Q: What is the target?

A: It is a NUDIX hydrolase from a Chloroflexota bacterium, possibly just one domain of the protein.

Q: And the site?

A: It spans strands, loops and helices, mixing aromatic and aliphatic side chains with charged ones. Every structure here is computed, and every effect on binding comes from calculation rather than experiment.

Q: The target sequence is: MDDGLEKFLSPLTVFEEETQIWPPLGTMRIRCYLTDKMPPVRYVSSARAVVIDGDQVLLVQDRDGVHIIPGGKLEPGESPEEAMRREVIEETGWSLVFCTPIGVLHFTHVRPMSEGQGTQPDFLQVVYAGIPGKYHPELRETDGYEIGAEFVSIDQVRQMTLGTGQETYIETAIKATSLSP

The starting minibinder, our first baseline, is: MLVFHYVFKGHTFFVVDRHVLIITPSGKVFLAELDKYGNTVDLETLLGSMSDEDAEVVREFLEGLREKWKYFR

Co-folded model of the target and the binder:
């Protein structure tokens, strides 16, 4: 692991860990952290937001019917916040009046599928909590894999099978947005 | 900039942003472009430009990458 990444992660506590096989890429370890501090951008591949409106959470459906929090990959020169805000508008149409970092997911390639595979960088996904602002349906991309975006009650979300760490990030976002001025 | 280096069935794949540089066992080089969702732009044109054997391997890699793209995006 890179020294700069180790310095960022070493004071933090893992609240959830999962190992997944990603054919043909290899075996991936995912570790979830809570933090309001930003990592160095060079380690960040993507950024997502848990967007809270009262007792509702903004989720995106893909064509396979999987519900995820909105977000996506950084473009060259973007900060994680810029990428997160752009992807939220593109996927859902919503701007944010407030956002704050609440955590990171740390991805490590722990086992290659084949010999001779080169060095694999560890990478991070940054998670924000956010409060929706204006709705801009004209800015939502309709040519993508996602087929819909909707606010879903927190009670309904708790009944869903979500991705690694998402339940904790949603609960954290509820607290973070309840304390916002 | 994150550069991922995978080897799969004798083929080398470098993944950088939304591009995949592909090097076959014979040393032929191809470039795949991904959309934001991990789908390969003009996939069948790309695969048609290589041998059937290489196309099978490259398709399998690109499909696997697409299935996990949500973790990169």
């Amino acid at each position: 692991m890179d020294d700069g990444l180790e310095k960022f992660l070493s004071p933090l506590t893992v609240f959830e860990e999962e190992t997944q096989i990603w054919p043909p890429l290899g075996t991936m370890r995912i570790r979830c952290y809570l933090t309001d501090k930003m990592p160095p951008v060079r380690y960040v591949s993507s950024a997502r937001a848990v967007v809270i409106d009262g007792d509702q959470v903004l989720l995106v459906q893909d064509r396979d019917g999987v519900h995820i929090i909105p977000g996506g990959k950084l473009e060259p020169g973007e900060s994680p916040e810029e990428a997160m805000r752009r992807e939220v508008i593109e996927e859902t149409g919503w701007s944010l009046v407030f956002c704050t970092p609440i955590g990171v997911l740390h991805f490590t390639h722990v086992r290659p599928m084949s010999e001779g595979q080169g060095t694999q960088p560890d990478f991070l996904q940054v998670v924000y909590a956010g409060i929706p602002g204006k709705y801009h349906p004209e800015l939502r991309e309709t040519d993508g894999y996602e087929i819909g975006a909707e606010f879903v009650s927190i009670d309904q979300v708790r009944q869903m099978t979500l991705g690694t760490g998402q339940e904790t990030y949603i609960e954290t976002a509820i607290k973070a947005t309840s304390l916002s001025p | 900039m994150l550069v991922f280096h995978y080897v799969f069935k004798g083929h080398t794949f470098f993944v950088v942003d939304r591009h995949v540089l592909i090097i076959t066992p014979s040393g032929k080089v191809f470039l795949a472009e991904l959309d934001k969702y991990g789908n390969t732009v003009d996939l069948e044109t790309l695969l048609g430009s290589m041998s059937d054997e290489d196309a099978e391997v490259v398709r399998e890699f690109l499909e696997g990458l697409r299935e996990k793209w949500k973790y990169f995006r």

Binder K68, in helix 2, rests against target W22. Which way does K68H shift predicted affinity?

A: Upward, so it becomes the baseline. H68 keeps the W22 contact, and binder Y71 gains a hydrogen bond to target Q20. A compact ring may suit the tryptophan better than a flexible, charged chain.

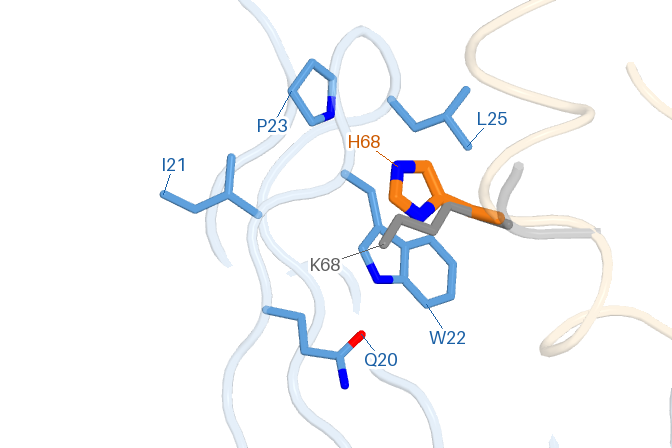
K68H beside target W22, with the old side chain gray, the new one orange and target residues blue. Dashes in these pictures mark polar contacts in a single prediction; a bond that most other predictions lack is treated as absent in the text.

Q: In the binder's loops, K9's backbone hydrogen-bonds to target E115, K36 forms salt bridges with target E87, E90 and E141, and Y71 meets target Q20, W22, I30 and F107. Is K9A/K36Y/Y71F a predicted improvement?

A: No, a step backward, so the baseline stays. A9 only grazes E115, Y36 trades the salt bridges for packing and hydrogen bonds around target E91, and F71 loses the Q20 bond. Removing a positive charge among glutamates may be costly, but no mutation is isolated.

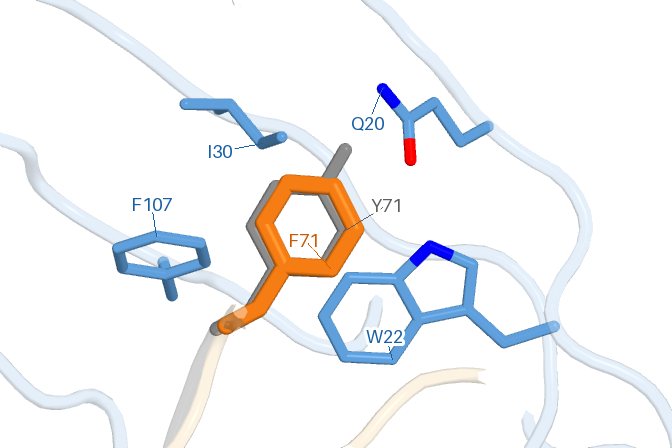
Y71F with target Q20, W22, I30 and F107.

Q: In binder helix 2, F61 lies against target P24 and L25, and H68 against W22. With F61Y/H68F, would modelled binding get stronger?

A: No, it would weaken sharply, and the pair is dropped. The binder cannot be placed reliably, so there are no contacts to explain the loss.

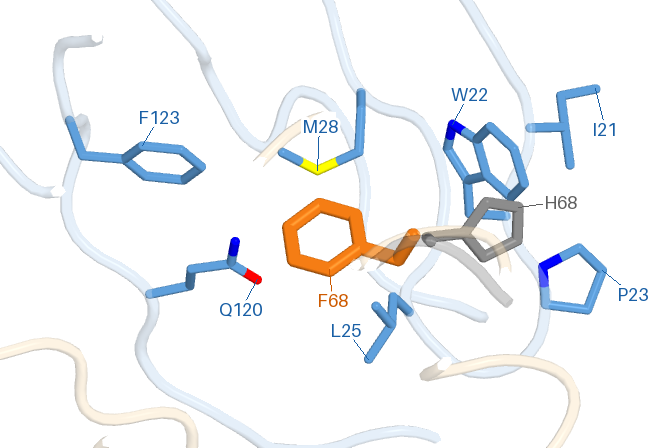
H68F with target W22, P23 and L25.

Q: Binder loop residue R18 skims target K73, E75 and E87. Loop residue Y37 lies along target G144, Y145 and E146, hydrogen-bonding to the last. Does R18A/Y37L give better predicted affinity?

A: No, poorer, and neither is kept. A18 has no lasting contact, and L37 retains only Y145. Either lost reach or lost charge could be responsible.

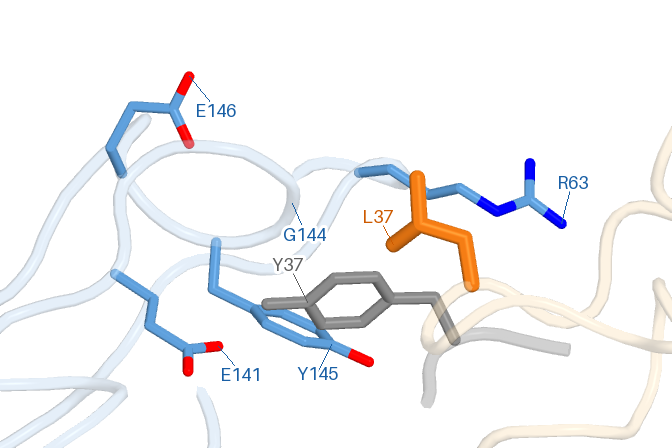
Y37L with target G144, Y145 and E146.

Q: Binder loop residue D17 brushes target K73 and P76, while binder Y71 still bonds to target Q20 beside W22, I30 and F107. Where does D17E/Y71W move affinity?

A: Likely downward, leaving the baseline unchanged. E17 remains peripheral, while W71 keeps W22 and F107 but loses Q20 and I30. The larger ring may fit poorly, though it is not tested alone.

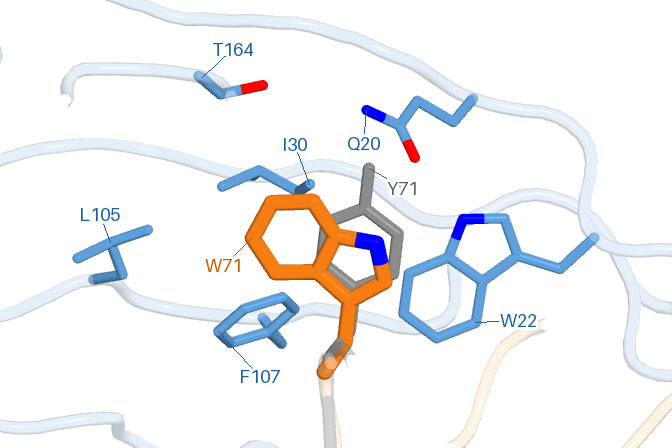
Y71W with target Q20, W22, I30 and F107.

Q: Y6, in binder strand 1, nestles against target L25, H109 and Q120 and hydrogen-bonds to H109. Is Y6F expected to improve on the baseline?

A: No, it is a large step backward, and Y6 stays. F6 has the same neighbors but no hydrogen bond, and binder K36 and Y37 each lose a polar contact. Only a hydroxyl is removed, which suggests its bond to H109 anchors the strand.

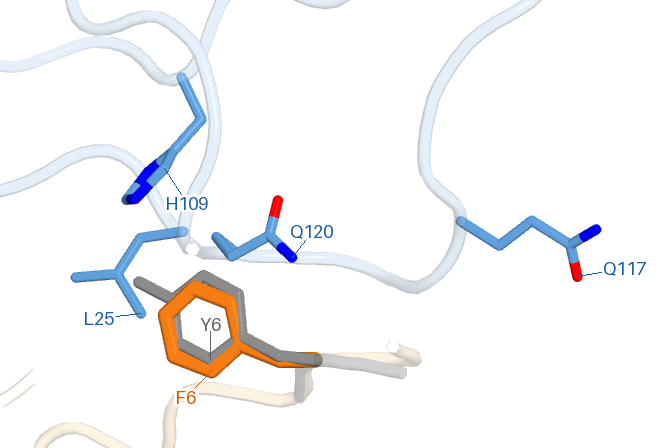
Y6F with target L25, H109 and Q120.

Q: The binder's terminal R73 forms salt bridges with target E91 and E146, hydrogen-bonds to target S46, R48, G71 and Q125, and brings its charge near R48. Would R73F strengthen predicted binding?

A: Yes, and it is carried forward. F73 simply leans on target K73, and binder Y37 and Y71 lose contacts too. Relief of repulsion from R48 may help, but the contacts do not readily explain the gain.

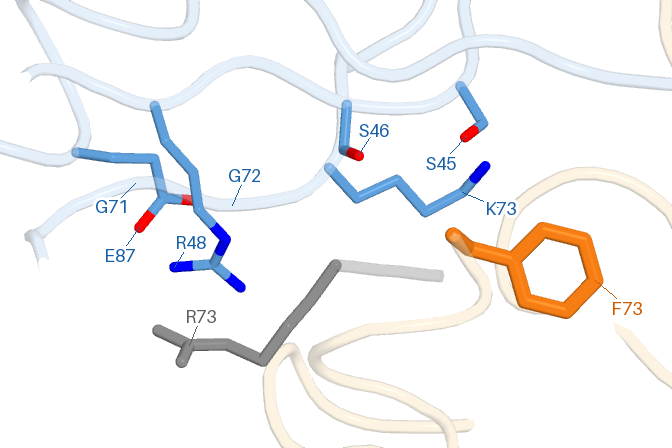
R73F with target S46, R48, K73 and E87.

Q: Binder strand residue V7 touches target Q117. In the binder's tail, K70 bonds to the target's R48 and G71 and pairs with E91, though R48 shares its charge. Binder F72 contacts target W22, L25 and F123. Does V7D/K70H/F72D give better computed affinity?

A: Yes, and all three join the baseline. D7 hydrogen-bonds to target S114, Q117 and G118. H70 keeps its backbone bond to R48 and bonds to target E91 and E146, while D72 sits against target W22 and F107. Less positive charge near R48 may help, but credit cannot be divided.

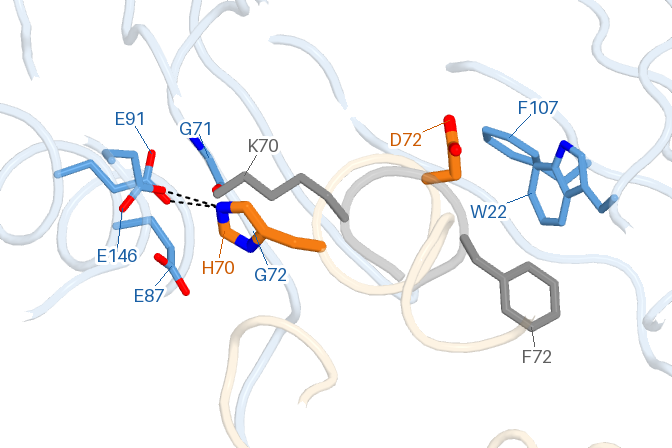
F72D and K70H with target W22, E91, F107 and E146.

Q: Binder Y71 now hydrogen-bonds to target D62 and rests on target I68. Which way does Y71Q shift affinity?

A: Neither way; it is likely unchanged, and Y71 stays. Q71 keeps the I68 contact, and its backbone bonds to target R48 and Q125, perhaps offsetting the lost D62 bond.

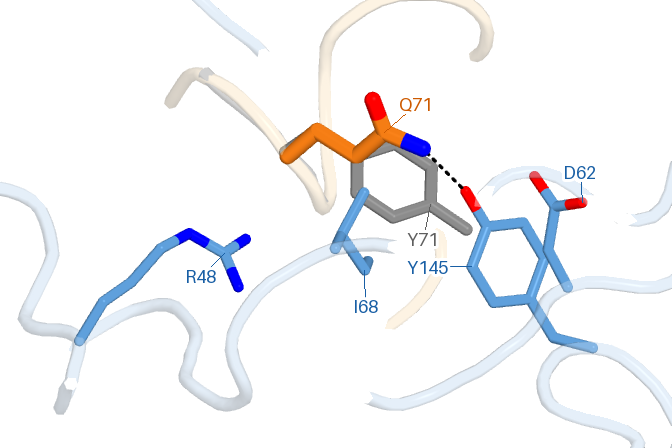
Y71Q with target R48, D62 and I68.

Q: Binder H68 now both touches and hydrogen-bonds to target W22. Is H68Y a predicted improvement?

A: No, it is much worse, so H68 stays. Y68 reaches target P23 and the backbone of I21 but loses the W22 bond, and binder D7, Y37 and Y71 each lose a hydrogen bond. A larger ring may disturb the binder's seating, which would also fit the design containing H68F.

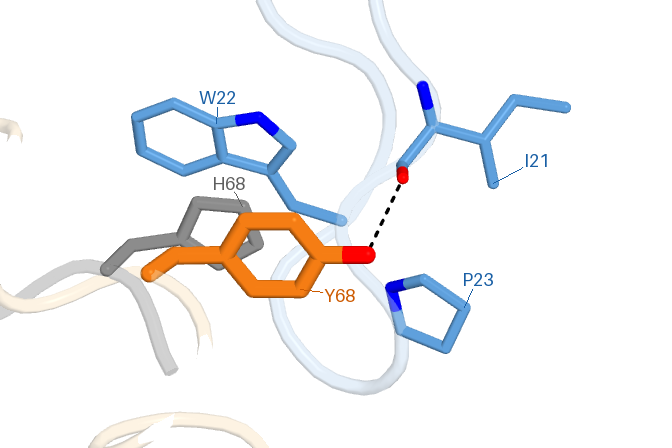
H68Y with target I21, W22 and P23.

Q: Binder strand residue H5 lies against target G118, and its backbone bonds to target T119 and Q120. With H5L, would modelled binding get stronger?

A: No, it would weaken, and H5 is retained. L5 keeps the backbone bonds but leans on T119 instead, while binder D7 loses contacts with target G116 and Q117. Histidine may seat this polar loop better.

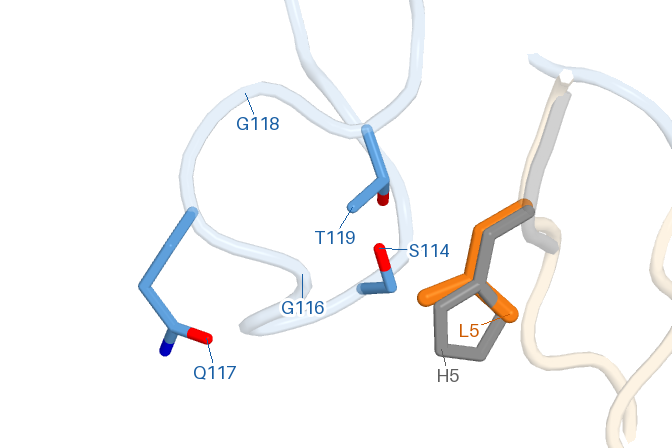
H5L with the target loop from S114 to T119.

Q: Binder loop residue V3 only skirts target T119 and P121. Does V3I give better predicted affinity?

A: No, about equal, so V3 stays. I3 is just as peripheral, probably leaving its extra carbon little to touch.

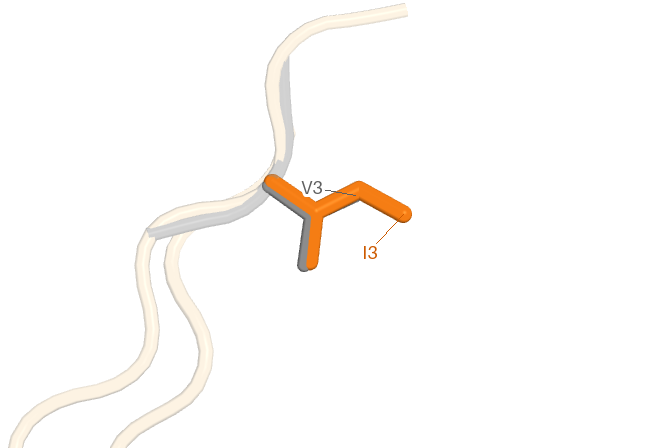
V3I, with no target residue near enough to draw.

Q: Binder Y37 lies along target G144 to E146, bonding to E146. Binder H70 bonds to target E91, E146 and, through its backbone, R48. Where does Y37M/H70Y move affinity?

A: Likely upward, making this the baseline. M37 contacts target Y145 and I147, and binder D35 and K36 also settle against Y145. Y70 keeps the R48 and E91 bonds and adds packing against E91. Closer packing may outweigh the lost E146 bonds, though neither mutation is isolated.

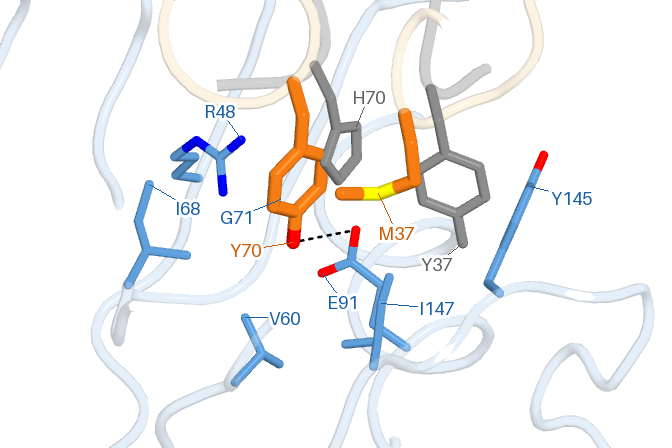
H70Y and Y37M with target R48, E91, Y145 and I147.

Q: Binder D7 hydrogen-bonds to target S114, Q117 and G118. Is D7I expected to be an improvement?

A: No, it is on par, and D7 stays. I7 makes only glancing contact with that loop, so those bonds apparently add little net benefit, perhaps because water competes for them.

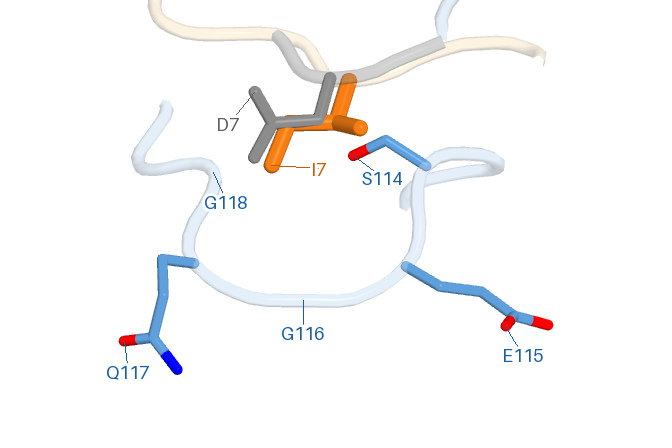
D7I with the target loop from S114 to G118.

Q: Binder strand residue F8 touches target P24, while binder loop residues D35 and W69 touch target Y145 and K73, respectively. Would F8R/D35M/W69D strengthen predicted binding?

A: No, it would weaken greatly, and the baseline stands. No trustworthy placement emerges. Replacing two aromatics with charges could harm the interface or the fold, but there are no contacts to show which.

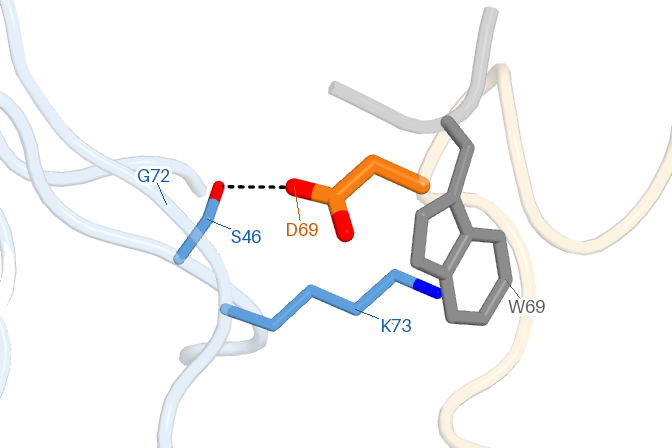
W69D with target S46, G72 and K73.

Q: Which design is best overall?

A: The one carrying V7D/Y37M/K68H/K70Y/F72D/R73F. It is predicted to bind far better than the start, with a confidently modelled interface.

Its sequence is: MLVFHYDFKGHTFFVVDRHVLIITPSGKVFLAELDKMGNTVDLETLLGSMSDEDAEVVREFLEGLREHWYYDF

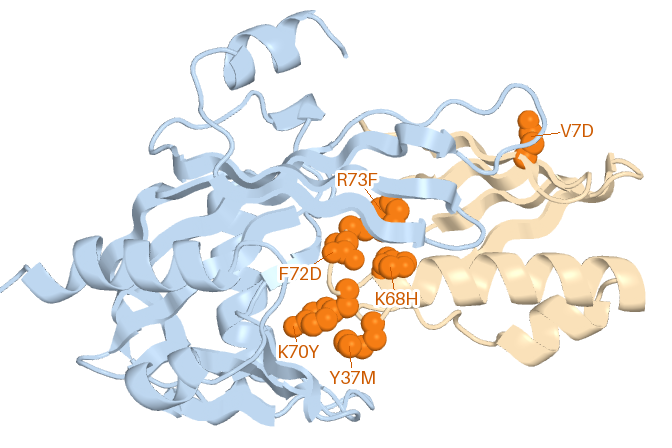
The final complex, with the target pale blue, the binder pale orange and side chains that differ from the start as orange spheres.

Q: What does this target want from a binder?

A: The predictions favor a strand with tyrosine at binder position 6, bonding to target H109, and histidine at 5 beside target G118. Binder L2, F4, F8 and F61 supply hydrophobic cover around target P24, L25, P121 and F123. Target W22 favors a compact histidine at binder position 68, and phenylalanine at 73 ends up against target W22, L25 and F123.

The best model also pairs binder K36 with target E87, E90 and E91, Y70 with target E91, and M37 with target Y145 and I147, though none is tested alone. Binder positions 3, 7 and 71 tolerate isoleucine, isoleucine and glutamine, respectively.

The predictions disfavor removing the Y6 hydroxyl, leucine at 5, a larger ring at 68 and arginine at 73. Less certainly, they warn against charges in place of binder F8 and W69.